Student: The target is a bacterial DUF4402 domain-containing protein.

Target sequence: MRRLKYILLLWGALMTMAQAEVDPKSWEEAASLAVTAVVRPYTSVKLSNDQISFDVLGEPGEYFSQEGVMVTVASNQSEWSLHAMASELMPEGGNGNTIPSDRLAFSINNDGLFHPLGTSQSVYQGEAIKKPEEIELRFRLTTSWEDLPATYRGNITFFVLSTP

Starting binder: DSEDELEELLEKKKEDFKKKGHLEFEVDGKIKNLYPANSSSDDSSSSEQLKAFLRFILSFIKELAKKDGKKPKFEIEEDDGKPYIKVYLED

Co-folded model of the target and the binder:
């Protein structure tokens, strides 16, 4: 008596398989699985290094950073743009003169064109169909006679703005 | 003052930002996602990253409103008990 309920479960499974084989067109549909995939927005922004430096030896003029920065952007979102915000360069030791951020400039992929940073700048526009994208930035500092001798420090912060 | 309200919102989202690593906000009904760049030495404080996000959002909205000849208005809304930033550009 107790084993009868397990036998009925086994028979039910076998009967279902047998019915599926009777109609070839139906058996293709009877063995289906519903699949759900949730693809979430993803954006990754990486910098190759966390600092750049300038060695200003000599007269005021244009000085180029010793290293560039490679920005790698990977996104599955339809549109994205790379932005940069730059601080003023502050002298260590407090001589009181700052270097405004519009004296920093960048070039994109060594194209020979330098664009001022200022406080905020749109750097690059991308789309999801090309990923990952590698954006090589190189930097220029324009110095002035007003730039008293000091070590100057500041930050350039990068962001990606994307539209899902 | 709208800058003070935005700062208060970002402080409330501080813990959520630590988990997600990005910020979502809305401008005139369009959703925007803001991501910081990660360097190889990835030790930045979440508080410093949030301050940078604030400065960027304010700068971005100001420039967008200026280009359209409009004034920004922002609201803090709760959706399922979670606050998020909403920005409108008004004439």
């Amino acid at each position: 008596m107790r084993r009868l309920k397990y036998i009925l479960l086994l028979w039910g499974a076998l009967m279902t398989m047998a019915q599926a084989e009777v109609d070839p067109k139906s058996w293709e549909e009877a063995a289906s699985l519903a699949v759900t995939a949730v693809v979430r927005p993803y954006t990754s922004v990486k910098l190759s290094n966390d600092q750049i430096s300038f060695d200003v030896l000599g007269e005021p003029g244009e000085y180029f950073s010793q290293e560039g920065v490679m920005v790698t952007v990977a996104s599955n979102q339809s549109e994205w743009s790379l932005h940069a915000m730059a601080s003023e360069l502050m002298p260590e030791g407090g001589n009181g003169n700052t270097i405004p951020s519009d004296r920093l400039a960048f070039s994109i992929n060594n194209d020979g064109l330098f664009h001022p940073l200022g406080t905020s700048q749109s750097v690059y526009q991308g789309e999801a169909i090309k990923k990952p994208e590698e954006i090589e930035l190189r930097f220029r500092l324009t110095t002035s006679w007003e730039d008293l001798p000091a070590t100057y420090r500041g930050n350039i912060t990068f962001f990606v703005l994307s539209t899902p | 003052d709208s800058e003070d309200e935005l700062e208060e919102l970002l402080e409330k989202k501080k813990e959520d930002f630590k988990k997600k690593g990005h910020l979502e906000f809305e401008v005139d009904g369009k959703i925007k996602n803001l991501y910081p760049a990660n360097s190889s030495s990835d030790d930045s404080s979440s508080s410093e990253q949030l301050k940078a996000f604030l400065r960027f959002i304010l700068s971005f909205i100001k420039e967008l409103a200026k280009k359209d000849g409009k004034k920004p208005k922002f609201e803090i809304e709760e959706d399922d008990g979670k606050p998020y930033i909403k920005v409108y550009l008004e004439d």

Tutor: All structures and outcomes here are computed, and none is confirmed by experiment.

Student: The first trial mutates the binder's F to I at position 25 and L to Q at position 34. Both original strand residues pack against target L161, and L34 also meets F159. Would this likely compromise the binder's hold?

Tutor: Yes, the predicted hold is far weaker, with no reliable placement on the target. Polar glutamine probably suits that hydrophobic patch poorly, though either mutation could be responsible. The starting design remains the running best.

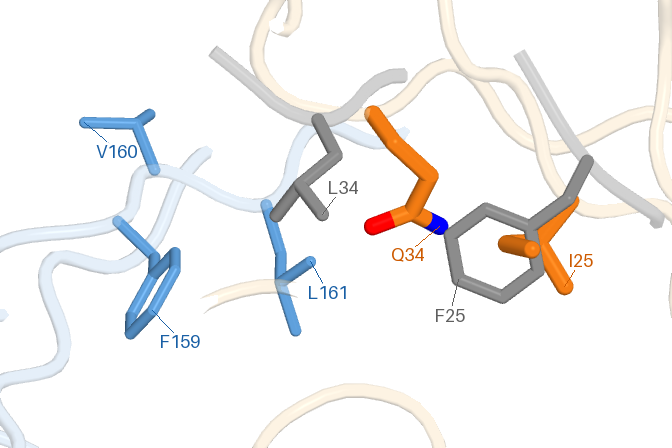
F25I and L34Q beside target F159, V160 and L161, with old side chains gray, new ones orange and target residues blue. Each close-up shows one of several predicted models, with close polar atoms joined by dashes; the description keeps to bonds found in a majority of the models.

Student: Binder P36, in the second strand, only grazes target V45, F158 and F159. Weaker or stronger with P to L at position 36?

Tutor: Stronger, in the prediction. Leucine packs against target F159, probably offering the ring more hydrophobic surface, and it may suit a strand better than proline. This becomes the running best.

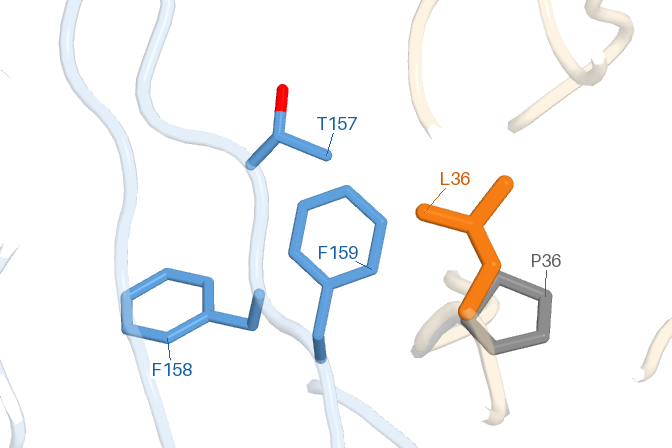
P36L beside target T157, F158 and F159.

Student: Binder R55, in the second helix, just brushes target M85. Does R to D at position 55 enhance binding?

Tutor: No, predicted binding is about the same. Aspartate rests against target M85, and the tolerated charge reversal suggests that charge matters little here. The running best stands.

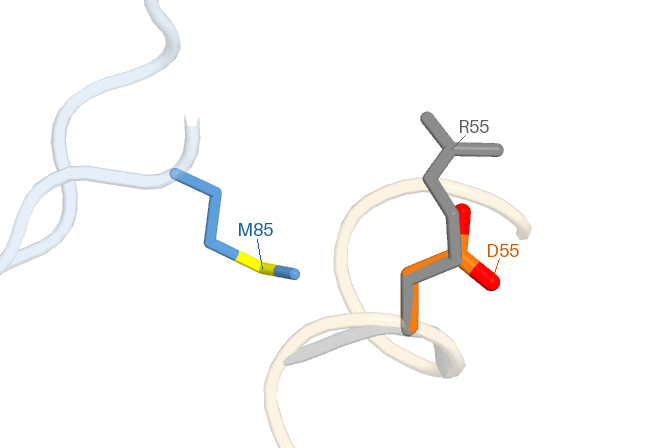
R55D beside target M85.

Student: Next come K to D at position 20, I to P at position 31 and S to A at position 47. Only binder I31 has a steady contact, with target P164. Should these go into affinity maturation?

Tutor: Yes, they seem to boost predicted binding, and all three join the running best. Binder P31 still packs against target P164, while D20 and A47 have no lasting contact. The contacts don't explain the gain or single out a mutation.

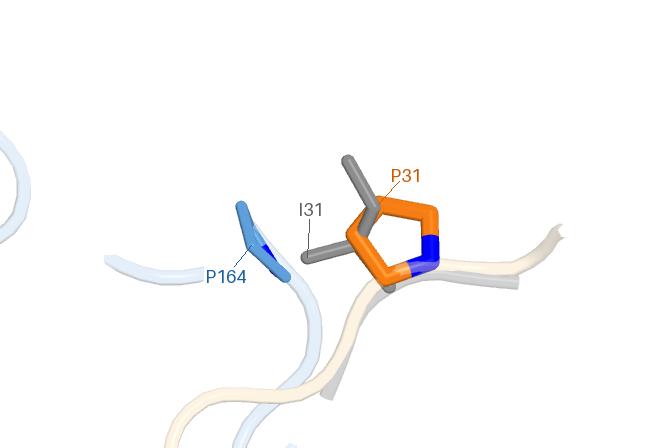
I31P beside target P164.

Student: Binder P31 lies against target P164, and L34 against target F159 and L161. After P to K at position 31 and L to G at position 34, does binding go down?

Tutor: Yes, predicted binding drops, so neither is kept. Lysine still reaches target P164, but glycine only skims target V160 and L161. Losing leucine's hydrophobic packing is the likelier cause, although it isn't isolated.

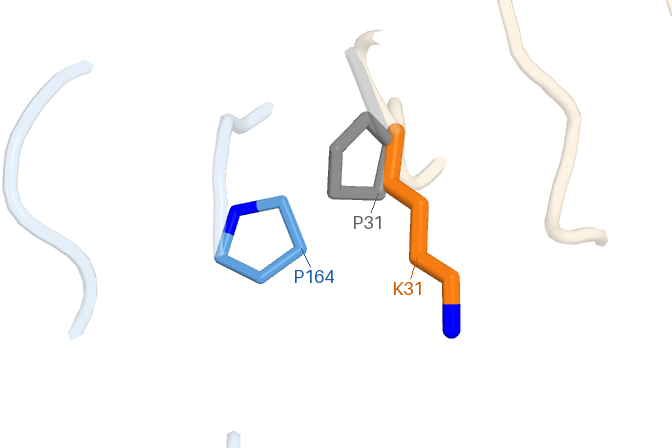
P31K beside target P164.

Student: Binder L36 packs against target F159, and F60, in the second helix, against target H83 and L161. Would L to D at position 36 with F to L at position 60 likely compromise the hold?

Tutor: Yes, severely in the prediction, which finds no dependable bound arrangement. A charge beside target F159 could be costly, as could a smaller side chain at 60. Both are dropped.

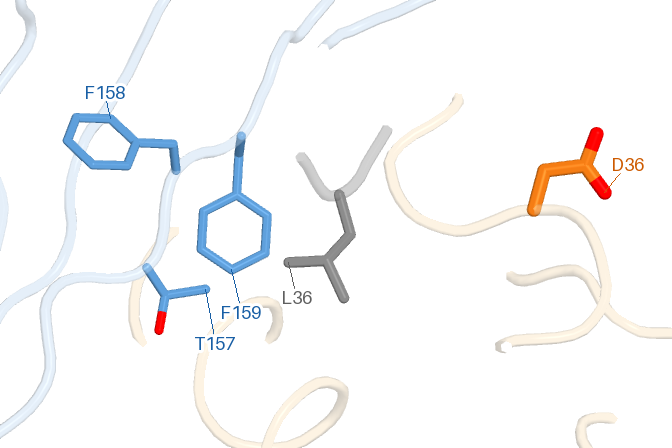
L36D, laid onto the earlier pose, beside target T157, F158 and F159.

Student: Binder F56 contacts target H83, M85 and F159, while F60 contacts target H83 and L161. Weaker or stronger with F to H at position 56 and F to N at position 60?

Tutor: Predicted to be far weaker, with the binder's position uncertain. Both replacements are more polar, which probably spoils the helix's hydrophobic face. The running best is unchanged.

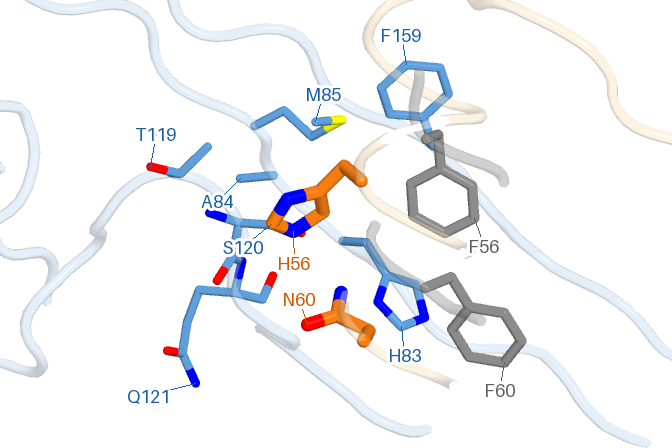
F56H and F60N, laid onto the earlier pose, near target H83, M85 and F159.

Student: Now take N to S at position 33, L to N at position 34 and F to M at position 60. Binder N33 hydrogen-bonds to target Q77 and pairs with the S162 backbone; L34 and F60 cover target F159, L161 and H83 between them. Does this variant enhance binding?

Tutor: No, predicted binding falls sharply, and it is set aside. No trustworthy complex emerges. A polar residue at 34 is again a suspect, but the other mutations may contribute.

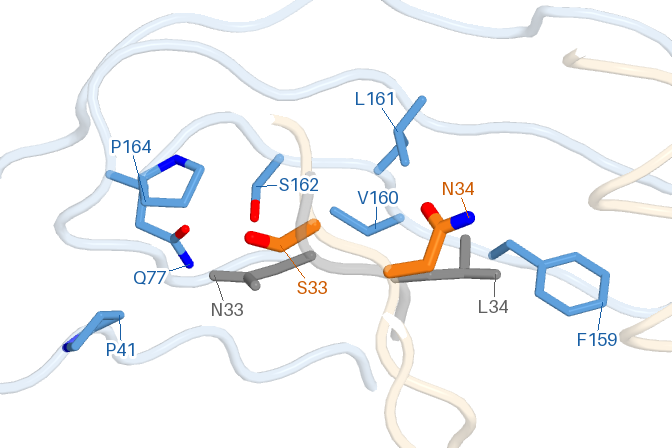
N33S and L34N, laid onto the earlier pose, near target Q77, F159, L161 and S162.

Student: Binder A37, in a loop, packs against target V45, L47 and F158 and bonds to the F158 backbone. R55 grazes target M85, and F56 meets target H83, M85 and F159. Should A to V at position 37, R to E at position 55 and F to L at position 56 go into maturation?

Tutor: No, they seem to undermine predicted binding badly, leaving no convincing pose. Since position 55 tolerates aspartate, the lost ring at 56 or valine's branching near the paired backbone looks more suspect.

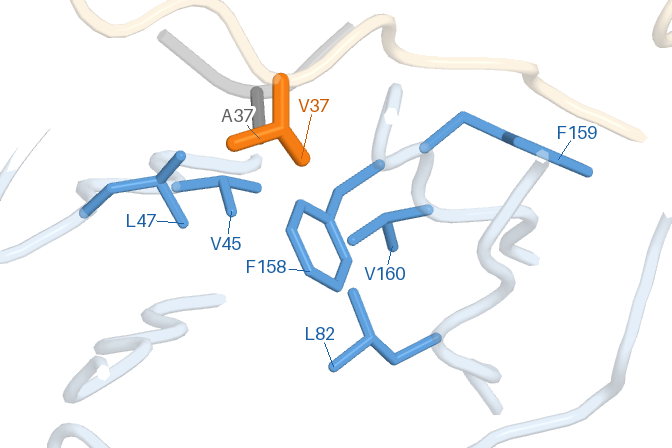
A37V beside target V45, L47 and F158.

Student: Binder Y35 packs against target T43 and V160 and hydrogen-bonds to Q77. A37 sits against target V45, L47 and F158, and F60 against H83 and L161. After Y to A at position 35, A to E at position 37 and F to M at position 60, does binding go down?

Tutor: Yes, it is predicted to, so the running best stays. Binder A35 keeps target T43 and its backbone bond to V160, but loses the V160 packing and Q77 bond. M60 hardly reaches target L161. E37 keeps alanine's contacts, and binder H22 gains a bond to the target's T43 backbone. The missing aromatic rings probably explain the decline.

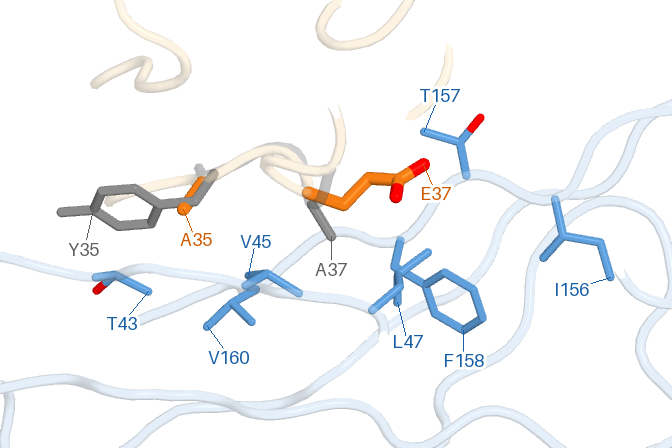
Y35A and A37E near target T43, V45, L47, F158 and V160.

Student: Binder N38, in the loop, lightly touches target V45, K46 and L47, and R55 brushes target M85. Would N to E at position 38 with R to D at position 55 likely compromise the hold?

Tutor: Unlikely; the predicted hold tightens, and both enter the running best. Binder E38 forms backbone hydrogen bonds with target V45 and L47, while D55 only grazes M85. R55D alone was neutral earlier, which points to E38. It may steady the loop, though the starting design makes those same bonds with asparagine.

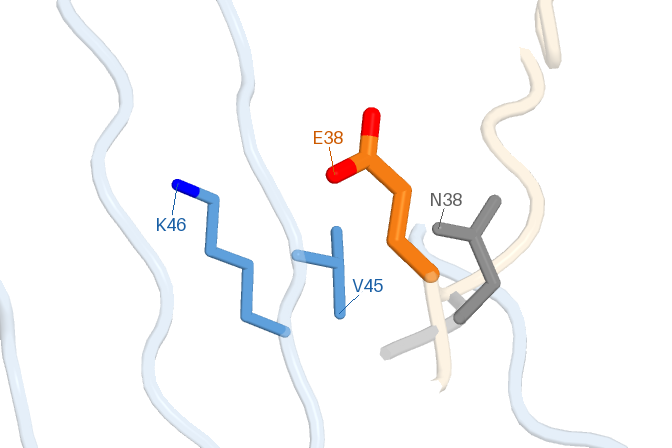
N38E beside target V45 and K46.

Student: Weaker or stronger with K to N at position 13, L to K at position 36 and V to I at position 87? Of these binder residues, only L36 has a steady contact, with target F159.

Tutor: Weaker, as modelled, so none is retained. Lysine packs against target T157 and F159, while N13 and I87 make no steady contact. Despite small gains elsewhere, binder E38 loses its backbone bonds and A52 leaves target F159. A charge at 36 may unsettle the loop, but that isn't tested alone.

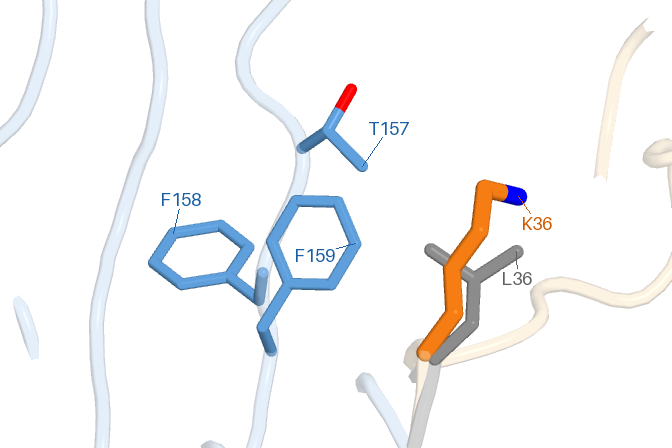
L36K beside target T157, F158 and F159.

Student: Binder K32 packs against target L161 and hydrogen-bonds to T163; F56 spans target H83, M85 and F159. Does K to Y at position 32 with F to A at position 56 enhance binding?

Tutor: No, it greatly reduces predicted binding and is discarded. Tyrosine keeps target L161 but loses the T163 bond, and alanine reaches only F159. Binder S59 and F60 pick up contacts, but Y35, L36 and A52 lose packing. Removing the ring plausibly leaves a gap that rearranges the interface.

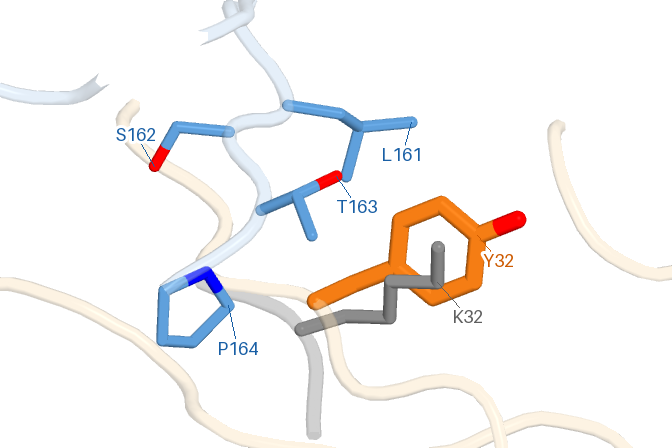
K32Y beside target L161, S162, T163 and P164.

Student: Binder F53, in the second helix, packs against target F159. Should F to K at position 53 go into maturation?

Tutor: No, it seems to cut predicted binding drastically. Lysine makes no lasting target contact. Some contacts form elsewhere, but binder L36 and A52 also lose target F159, and Y35 loses its packing on V160. This lone mutation suggests that F53 supports the whole hydrophobic cluster.

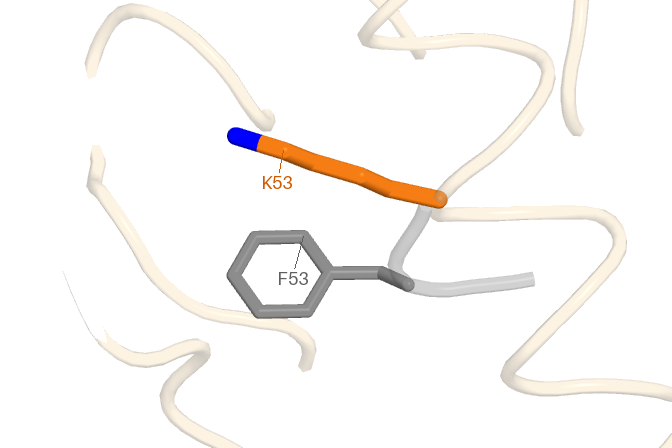
F53K, with the old binder laid onto the new pose and no target residue close enough to draw.

Student: Consider L to Y at position 36, E to Q at position 38 and F to Y at position 56. Binder L36 meets target F159, E38 pairs with the V45 and L47 backbone, and F56 covers H83, M85 and F159. Does binding go down?

Tutor: Yes, steeply in the prediction, and the running best holds. Binder Y36 packs against target T157 instead of F159, while Q38 and Y56 keep their predecessors' contacts. Lost packing or a poorly accommodated hydroxyl may matter, but the contacts hardly explain so large a drop.

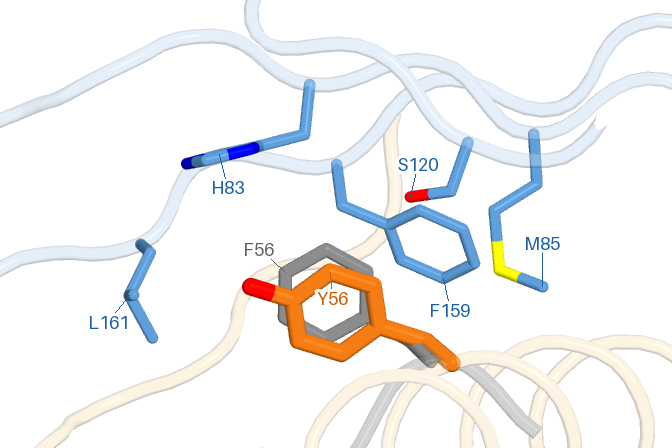
F56Y near target H83, M85, S120, F159 and L161.

Student: Binder N33 hydrogen-bonds to target Q77 and to the S162 backbone. Would N to L at position 33 likely compromise the hold?

Tutor: Unlikely; the predicted hold stays about the same. Leucine keeps the backbone bond and trades target Q77 for packing against P41 and P164, apparently an even exchange. The running best keeps N33.

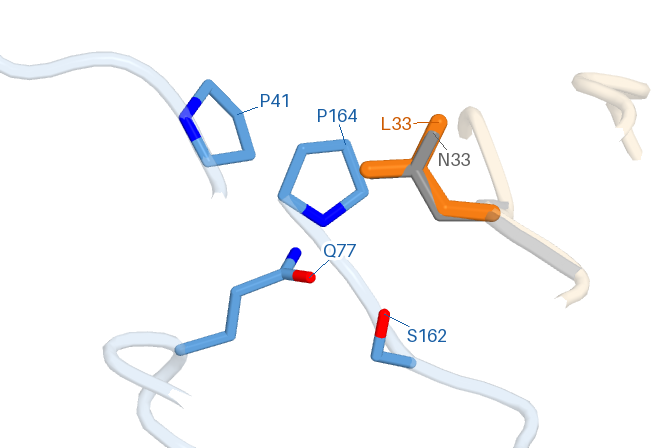
N33L near target P41, Q77, S162 and P164.

Student: Binder F25 rests on target L161, and L36 and A52 on target F159. Weaker or stronger with F to D at position 25, L to W at position 36 and A to I at position 52?

Tutor: Far weaker by prediction, with no credible docking, so none carries forward. Aspartate puts charge at a hydrophobic contact, and the two bulkier residues may crowd target F159. Their effects can't be separated.

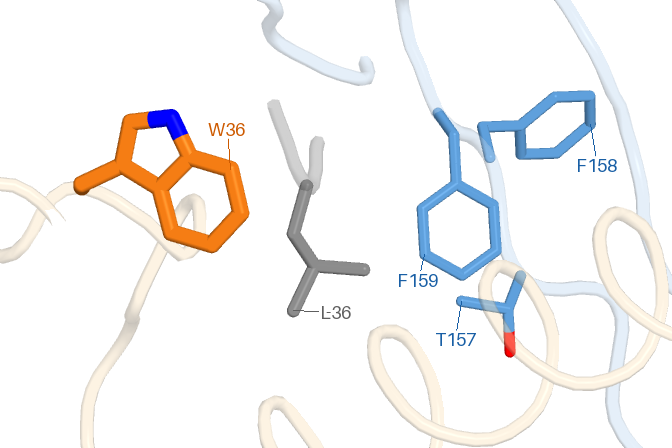
L36W, laid onto the earlier pose, beside target T157, F158 and F159.

Student: Binder F25 contacts target L161, F53 meets F159, and F56 meets H83, M85 and F159. Does F to E at position 25, with F to L at position 53 and F to W at position 56, enhance binding?

Tutor: No, predicted binding is much reduced, and the variant is dropped. The binder shifts, none of the new residues holds a steady contact, and binder P31, N33 and Y35 lose contacts too. Changing charge and shape together probably disrupts the hydrophobic face.

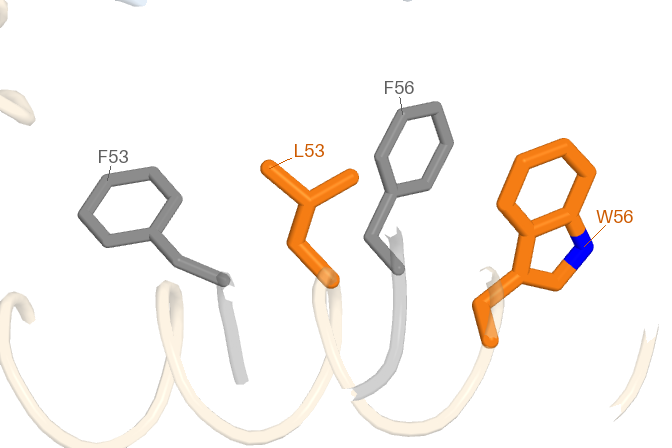
F53L and F56W, with the old binder laid onto the new pose and no target residue close enough to draw.

Student: Which design is best overall?

Tutor: The one carrying K20D, I31P, P36L, N38E, S47A and R55D. Its predicted binding is far better than the start's, and its modelled interface is confident.

Final binder: DSEDELEELLEKKKEDFKKDGHLEFEVDGKPKNLYLAESSSDDSSSAEQLKAFLDFILSFIKELAKKDGKKPKFEIEEDDGKPYIKVYLED

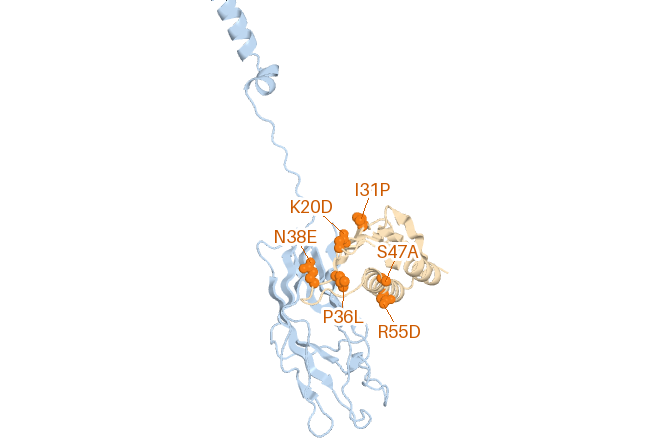
The final complex, with the target pale blue, the binder pale orange and side chains that differ from the start as orange spheres.

Student: What does this target want from a binder?

Tutor: The predictions favor a strand and loop whose backbone pairs with the target: binder positions 33, 35 and 37 with target S162, V160 and F158, and position 38 with target V45 and L47.

They also favor hydrophobic cover over target F159 and L161, extending to H83 and M85. That comes from leucines at binder positions 34 and 36, phenylalanines at 25, 53, 56 and 60, and a small alanine at 52. Around it, the favored design has P31 against target P164, K32 bonding to T163, Y35 reaching T43 and Q77, and glutamate at 38. Binder positions 33 and 55 tolerate the swaps tried.

The predictions discourage adding charge to the hydrophobic cluster, or shrinking or enlarging its side chains beyond these choices. The evidence is cleanest for L36 and F53, since the other cluster positions change only alongside other mutations.